The target is a peptide ABC transporter substrate-binding protein from Cyanobacteriota, or possibly one domain of it.

Target sequence: MMKNKNTVPDLIRAPIPNAPADRIPIRLLICGAPAGVNRIVHELHVLRFAQAGEWSPPLPSPVEGEVIRILVRYFKPE

Starting antibody Fv, numbered sequentially along each chain: VH: QVQLQESGPGLVKPSQTLSLTCSFSGFSLSTPSTGVGWIRQPSGKGLEWLAHIDSKDKKSYNPSLKSRLTISKDTSKNQVSLKITSVTAADTAVYFCARLLVFYILIDSWGQGTLVTVSS VL: DIQMTQSTSSLSASVGDRVTITCRASQSVEGVLNWYQQKPGKAVKLLIYWASRLLSGVPSRFSGSGSGTDYTLTISSLQQEDFATYFCQQMRGKPYTFGQGTKLEIK

This is the structural model for those sequences.
Amino acid sequence: MMKNKNTVPDLIRAPIPNAPADRIPIRLLICGAPAGVNRIVHELHVLRFAQAGEWSPPLPSPVEGEVIRILVRYFKPE
Amino acid sequence: QVQLQESGPGLVKPSQTLSLTCSFSGFSLSTPSTGVGWIRQPSGKGLEWLAHIDSKDKKSYNPSLKSRLTISKDTSKNQVSLKITSVTAADTAVYFCARLLVFYILIDSWGQGTLVTVSS
Amino acid sequence: DIQMTQSTSSLSASVGDRVTITCRASQSVEGVLNWYQQKPGKAVKLLIYWASRLLSGVPSRFSGSGSGTDYTLTISSLQQEDFATYFCQQMRGKPYTFGQGTKLEIK
């Protein structure tokens, strides 16, 4: 029996902190081993997609040995 | 919009049980990864986290106070309650309730606080 | 328990000043660090979460930085409404602990 684990459905249902009223949120999740997740965050920083500091710190994963890092972006509908 | 409001007795005598209620609106504890917690602040001093309860009824307590604390929720009434037994003057403080976003690991909304004075 | 230390309890400054408030953890909190603003008689307000992420609606003159054990909150050009007490808080591990606070006063 699994207790108090975050699942992907729980993660996408979680309230987004203080989202702007006129924008649509997009969640990007990187899941995997800590070193690999951090590498992807740094690669996206170098590619000018997102600053490394915009990502969450490593969050608990339902997969043992893994972490989740999240970026939330907000877009106005066309 | 998220709002939280504390209610409590104002004055409690030593050795009695302090009971606090947080009433909130703009969110529900049926929402995954959402919680409500209690933080207190003695006059002119720092903030101390006491306890929180989440949507799955998981309870977390400050270990230094755990034996005296009981947190509970009533999801249908949008309320969370905290009891502190065997109070002393050290329990005199402003008590805040606040929303935790458990997945995001942050506290994003606070009530205005309610003063509780423990005095004989 | 992770102890959070704000070495400056009170800081005097003038409108327009750049102000930096520091916070040190007794062990790494891995960026799980929040900053709050408190004014007398008012609800506490979250300013910054995840060490550097500004909450929507918070003025851009506020910024946060740091990693590991050392974190800072910076106000780039102090405004009249910024005179308040500022707390850091870690949520890396329970109990979630706060710094003692830094009161920012008008010089």

Every structure and outcome here reflects a prediction model's view of the interface, not a lab result.

Is the VH P32N + VH F103S design predicted to bind more tightly than the starting baseline? No, predicted binding is essentially unchanged, and the baseline stays. VH Pro32 rests against target Asp10 and Arg13, whereas asparagine only grazes Arg13. VH Ser103 keeps target Leu11 but gives up the phenylalanine's contacts with Ala14, Leu59 and Ile70. New hydrogen bonds, including those from the serine to target Asn6, may offset the lost packing.

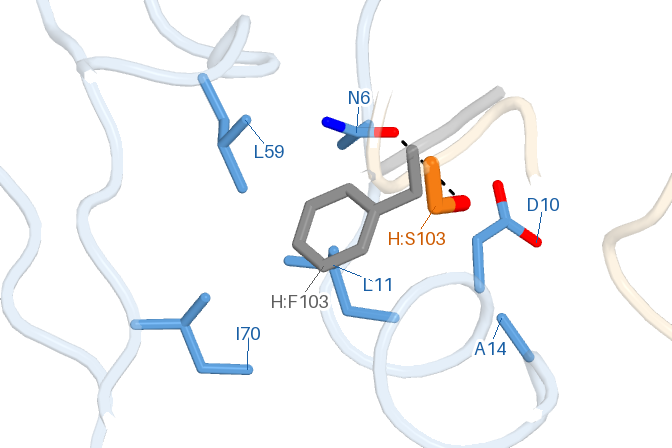
VH F103S, old side chain gray and new orange, with target Asn6, Leu11, Leu59 and Ile70 in blue. Throughout, dashed lines are the polar contacts of just the one model drawn; some don't hold up in repeat predictions, and the text doesn't count them.

Does VH R99E + VH F103L do anything to predicted binding? Yes, it weakens it, and neither swap is kept. In the baseline, VH Arg99 just brushes target Pro15, while VH Phe103 lies on a nonpolar patch. The variant cannot be placed reliably, so contacts cannot show whether the charge reversal or the lost ring matters more.

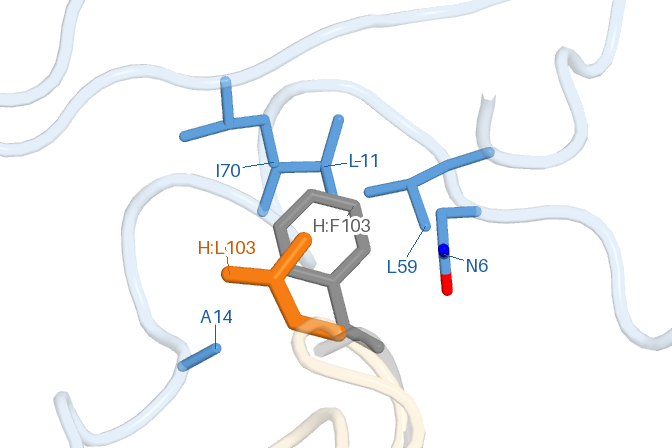
VH F103L beside target Leu11, Ala14, Leu59 and Ile70.

How is modelled binding affected by VH P32Y + VL L55Y? Positively, and this design becomes the baseline. Each tyrosine keeps its predecessor's partners: target Asp10 and Arg13 for VH Tyr32, target Asn18 for VL Tyr55. That asparagine also gains packing from VL Tyr49 and a hydrogen bond from the VL Leu54 backbone. A closer fit around this target loop may explain the gain, though neither swap can be credited alone.

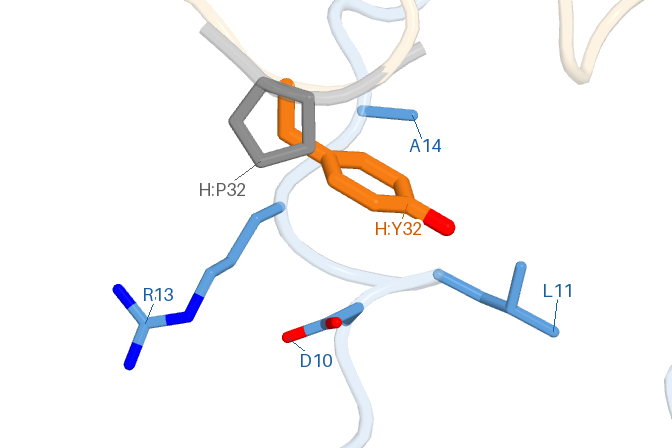
VH P32Y with target Asp10, Leu11, Arg13 and Ala14.

Is VH Y104L expected to give the target a stronger partner than the baseline? No, a far weaker one, so the tyrosine stays. VH Tyr104 spans the target loop from Ala14 to Pro17 and reaches Ile70. With leucine, no dependable bound arrangement emerges. A branched side chain probably cannot cover this nonpolar stretch as a broad, flat ring does.

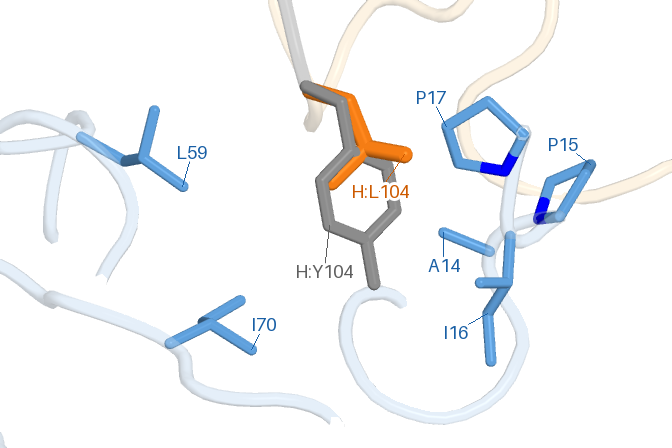
VH Y104L against target Ala14 to Pro17, Leu59 and Ile70.

Where does VL E30F + VL Y49L stand in predicted binding? Far behind the baseline, which is retained. VL Glu30 normally touches target Pro58, and the framework residue VL Tyr49 lies against target Pro17 and Asn18. The variant's placement is too uncertain to give new contacts. Losing a ring against proline is a plausible cost, but the bulky phenylalanine could also contribute.

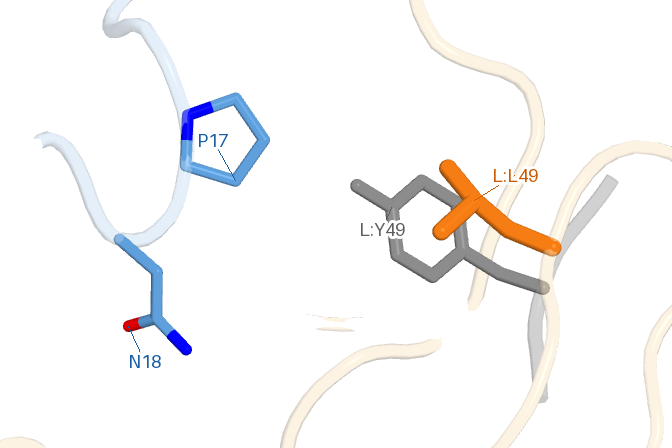
VL Y49L next to target Pro17 and Asn18.

Is the VH I105L design computed to bind more tightly than the baseline? Yes, and the swap is carried forward. Leucine meets the same target residues as isoleucine, Leu59 and Pro60. Nearby, VH Phe103 gains target Pro60, although VH Tyr104 loses target Ile70 and VL Tyr55 eases away from target Asn18. Since both side chains are equally large and nonpolar, the benefit probably comes from where the chain branches.

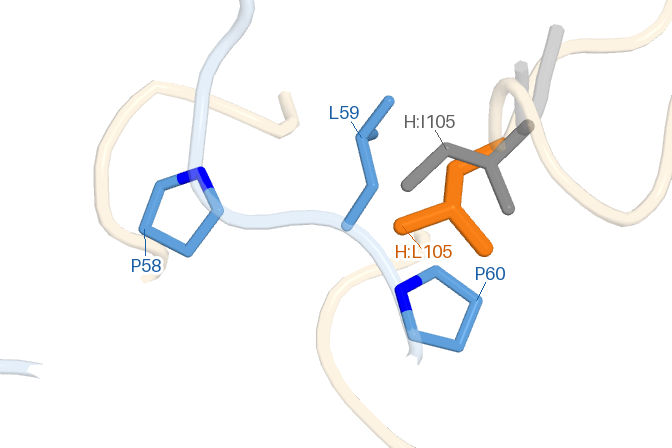
VH I105L with target Pro58, Leu59 and Pro60.

Does VH Y104I + VL Y55P change modelled binding at all? Yes, it weakens it, and the pair is dropped. Of the target loop from Ala14 to Pro17, VH Ile104 holds only Ala14. VL Pro55 picks up target Pro17, but VH Phe103 loses target Leu11. Although the swaps are not separated here, the result agrees with VH Y104L in suggesting that an aliphatic side chain covers too little of this loop.

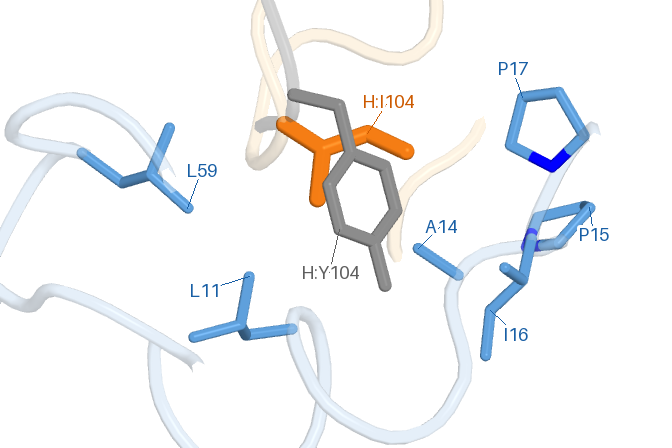
VH Y104I beside target Leu11, Ala14 to Pro17 and Leu59.

How does VH Y32A + VL Y55Q affect predicted binding? It hardly does, so the baseline keeps both tyrosines. VH Ala32 still touches target Asp10 and Arg13, and VL Gln55 replaces a glancing contact with a hydrogen bond to target Asn18. Neither ring seems essential in this setting, though a loss at one position could mask a gain at the other.

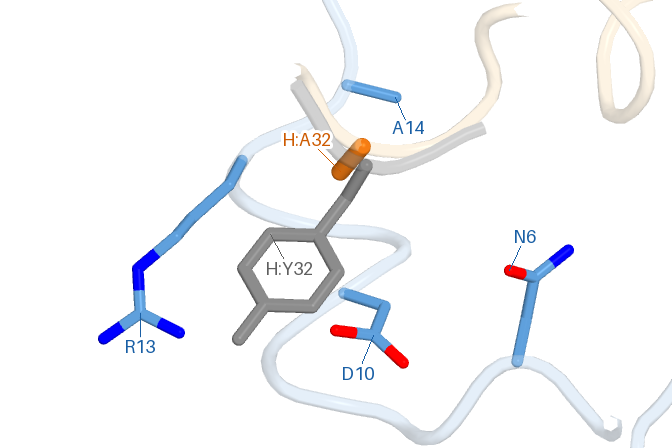
VH Y32A with target Asn6, Asp10, Arg13 and Ala14.

Does VH Y32K + VL W50Q make a stronger partner in the prediction? No, a much weaker one, and it is set aside. The baseline has VH Tyr32 against target Asp10 and Arg13, and VL Trp50 against target Ser56 and Pro57. The variant has no trustworthy pose. Because VH position 32 accepts several other residues, losing the broad tryptophan face is the likelier cause, but lysine may also hurt.

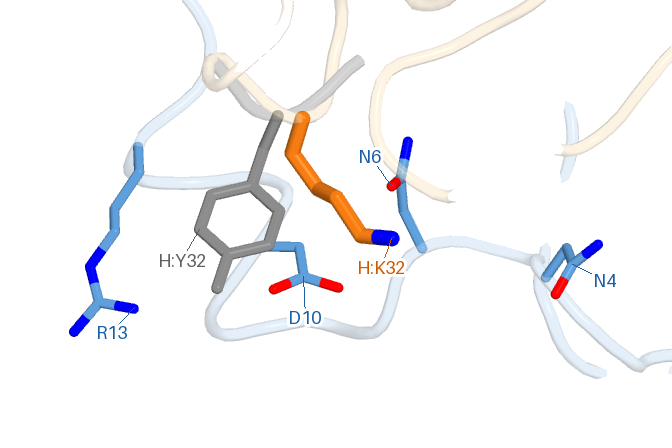
VH Y32K laid onto the earlier design's pose, with target Asn4, Asn6, Asp10 and Arg13.

Where does VH Y32S + VH Y104F rank in computed binding? Level with the baseline, which remains in place. VH Ser32 gives up target Arg13 but forms a hydrogen bond to Asp10. VH Phe104 keeps target Ala14 and Pro17, trading Pro15 and Ile16 for Ile70. Set beside the leucine and isoleucine designs, this suggests that the ring at VH position 104 matters more than its hydroxyl.

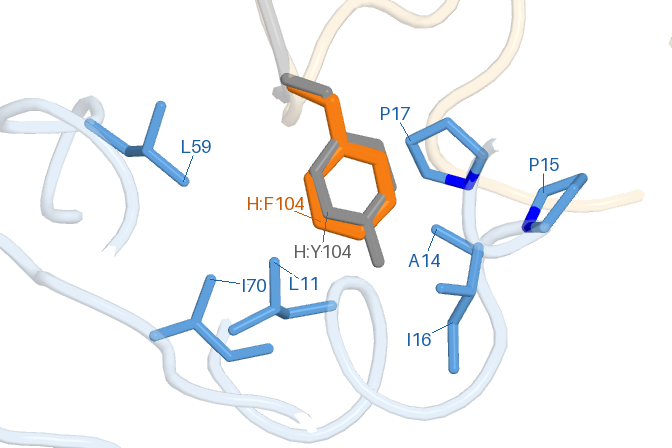
VH Y104F against target Ala14 to Pro17, Leu59 and Ile70.

Is VH F103Y predicted to tighten binding? No, predicted binding is weaker, and phenylalanine stays. VH Phe103 sits among target Leu11, Leu59, Pro60 and Ile68. Tyrosine keeps only Leu11 of these and lies instead against target Asn6, Asp10 and Ala14. Burying a hydroxyl without a partner is costly, which may be why the ring shifts toward more polar surroundings.

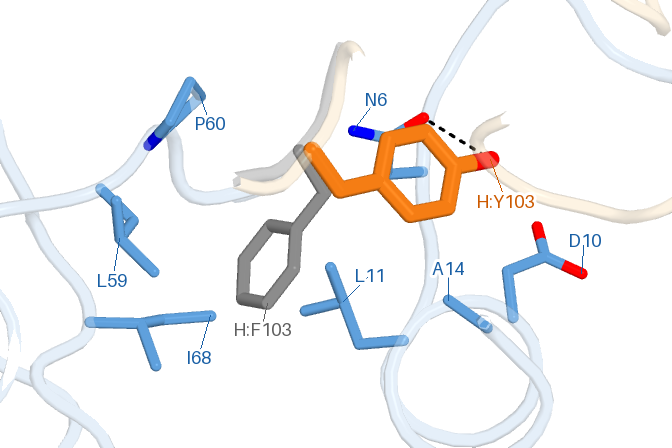
VH F103Y among target Asn6, Asp10, Leu11, Leu59, Pro60 and Ile68.

Does VL R53L + VL L54E make any difference to expected binding? Yes, it weakens it greatly, and neither swap is kept. VL Arg53 donates a hydrogen bond to the backbone of target Glu54, which a leucine side chain cannot do. VL Glu54 preserves the backbone hydrogen bond to target Asn18, but VH Phe103 loses target Pro60 and Ile68. The missing arginine bond, reduced packing and more negative binder loop may all contribute.

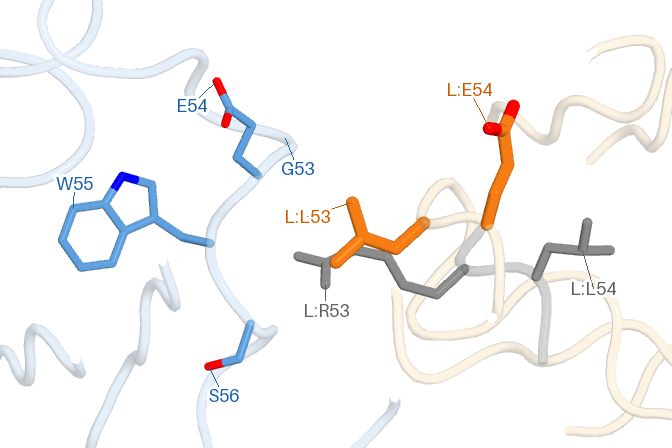
VL R53L + VL L54E with target Gly53, Glu54, Trp55 and Ser56.

How is computed binding affected by VH S33Y + VL W50L? Very negatively, so the baseline holds. VH Ser33 has a hydrogen bond to target Asn6, whereas tyrosine spreads over Asn6, Asp10, Leu11 and Ala14 and bonds to the Thr7 backbone. VL Leu50 keeps target Pro57 but loses Ser56, and VH Phe103 and VH Tyr104 both shed some packing. Both designs lacking VL Trp50 fare badly, which hints at its importance, though the new tyrosine might also crowd its neighbours.

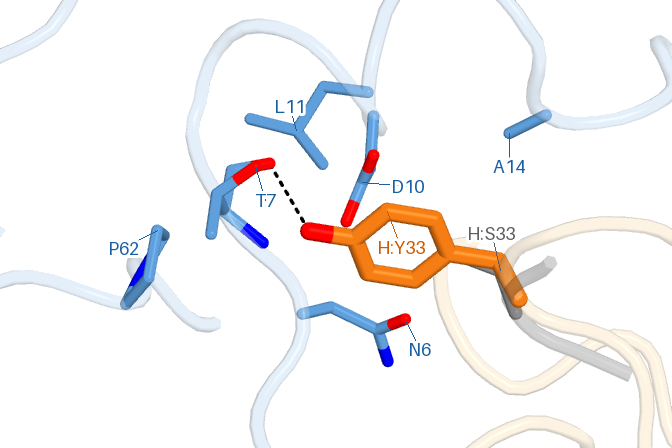
VH S33Y beside target Asn6, Thr7, Asp10, Leu11 and Ala14.

Would VL V32I give the target a stronger partner, as modelled? No, a weaker one, and valine is retained. Either side chain touches target Pro57, but with isoleucine VL Glu30 loses target Pro58 and VH Phe103 loses target Pro60. The extra carbon may nudge this proline-rich loop away from the rest of the binder.

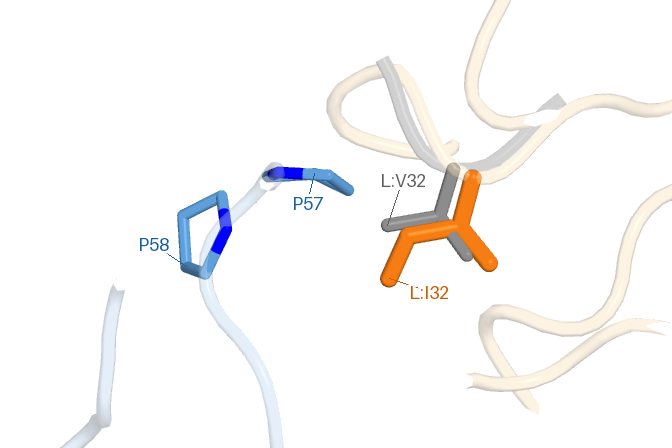
VL V32I next to target Pro57 and Pro58.

Where does VL R53N fall in predicted binding? Behind the baseline, so arginine stays. Asparagine can donate hydrogen bonds, yet here it makes no lasting contact with the target, and the bond to the backbone of target Glu54 disappears. As with leucine at this position, the replacement probably lacks arginine's reach, and perhaps the lost charge matters too.

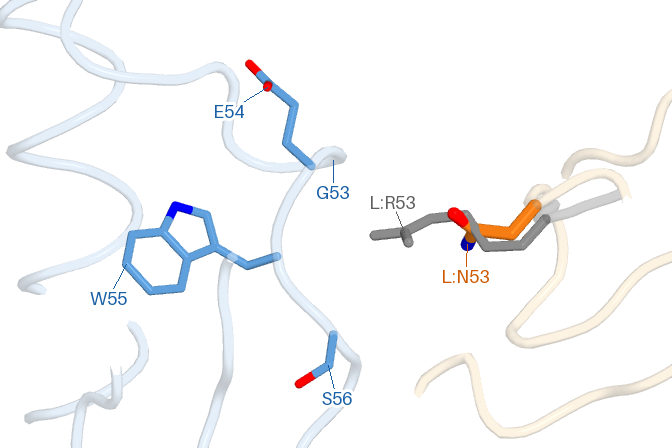
VL R53N with target Gly53, Glu54, Trp55 and Ser56.

Is the VH S33E + VL R92T design expected to bind more tightly than the baseline? Yes, and both swaps are adopted. VH Glu33 exchanges serine's hydrogen bond to target Asn6 for contact with Leu11 and Ala14, presumably through the nonpolar stem of its side chain. VL position 92 has no stable target contact before or after. The new packing is a plausible cause, but both swaps also make the binder more negative, and neither is tested alone.

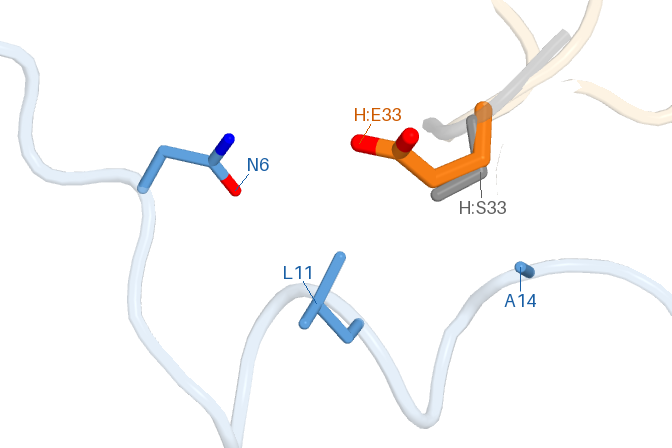
VH S33E beside target Asn6, Leu11 and Ala14.

The best design overall carries VH P32Y + VH S33E + VH I105L + VL L55Y + VL R92T. Its predicted binding is far better than that of the starting Fv, and its interface is modelled with confidence.

Its sequence: VH: QVQLQESGPGLVKPSQTLSLTCSFSGFSLSTYETGVGWIRQPSGKGLEWLAHIDSKDKKSYNPSLKSRLTISKDTSKNQVSLKITSVTAADTAVYFCARLLVFYLLIDSWGQGTLVTVSS VL: DIQMTQSTSSLSASVGDRVTITCRASQSVEGVLNWYQQKPGKAVKLLIYWASRLYSGVPSRFSGSGSGTDYTLTISSLQQEDFATYFCQQMTGKPYTFGQGTKLEIK

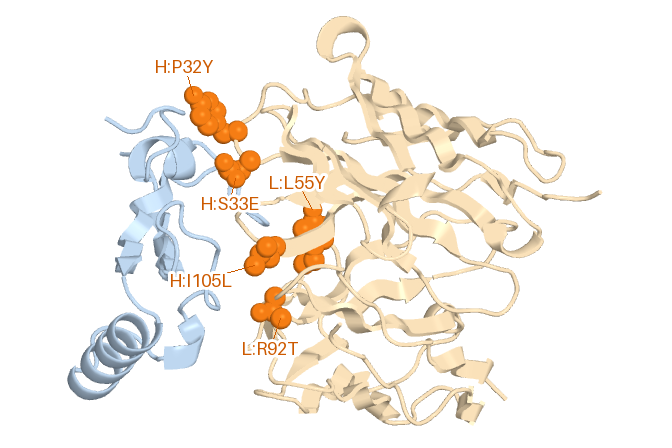
The final complex, target pale blue and binder pale orange, with side chains that differ from the start as orange spheres.

Against this target, the predictions favor closely fitted aromatic and nonpolar side chains over two proline-containing loops. VH position 104 prefers a ring, tyrosine or apparently phenylalanine, along target Ala14 to Pro17, with VH Leu101, VH Leu106 and VL Tyr49 also gathered around that last proline. At target Leu59 and Pro60, phenylalanine beats tyrosine at VH position 103, and leucine beats isoleucine at VH position 105. VL Trp50 and the compact VL Val32 cover target Pro57.

Around this core, the favored polar contacts run from the long VL Arg53 to the backbone of target Glu54, and from VL Tyr49 and the nearby VL backbone to target Asn18. VH Glu33 is favored together with VL Thr92, while VH position 32 and VL position 55 allow some variety.

The predictions argue against an aliphatic residue at VH position 104, tyrosine at VH position 103, extra bulk at VL position 32 and a shorter side chain at VL position 53. On the less direct evidence of paired swaps, they also advise against removing the rings of VL Tyr49 and VL Trp50.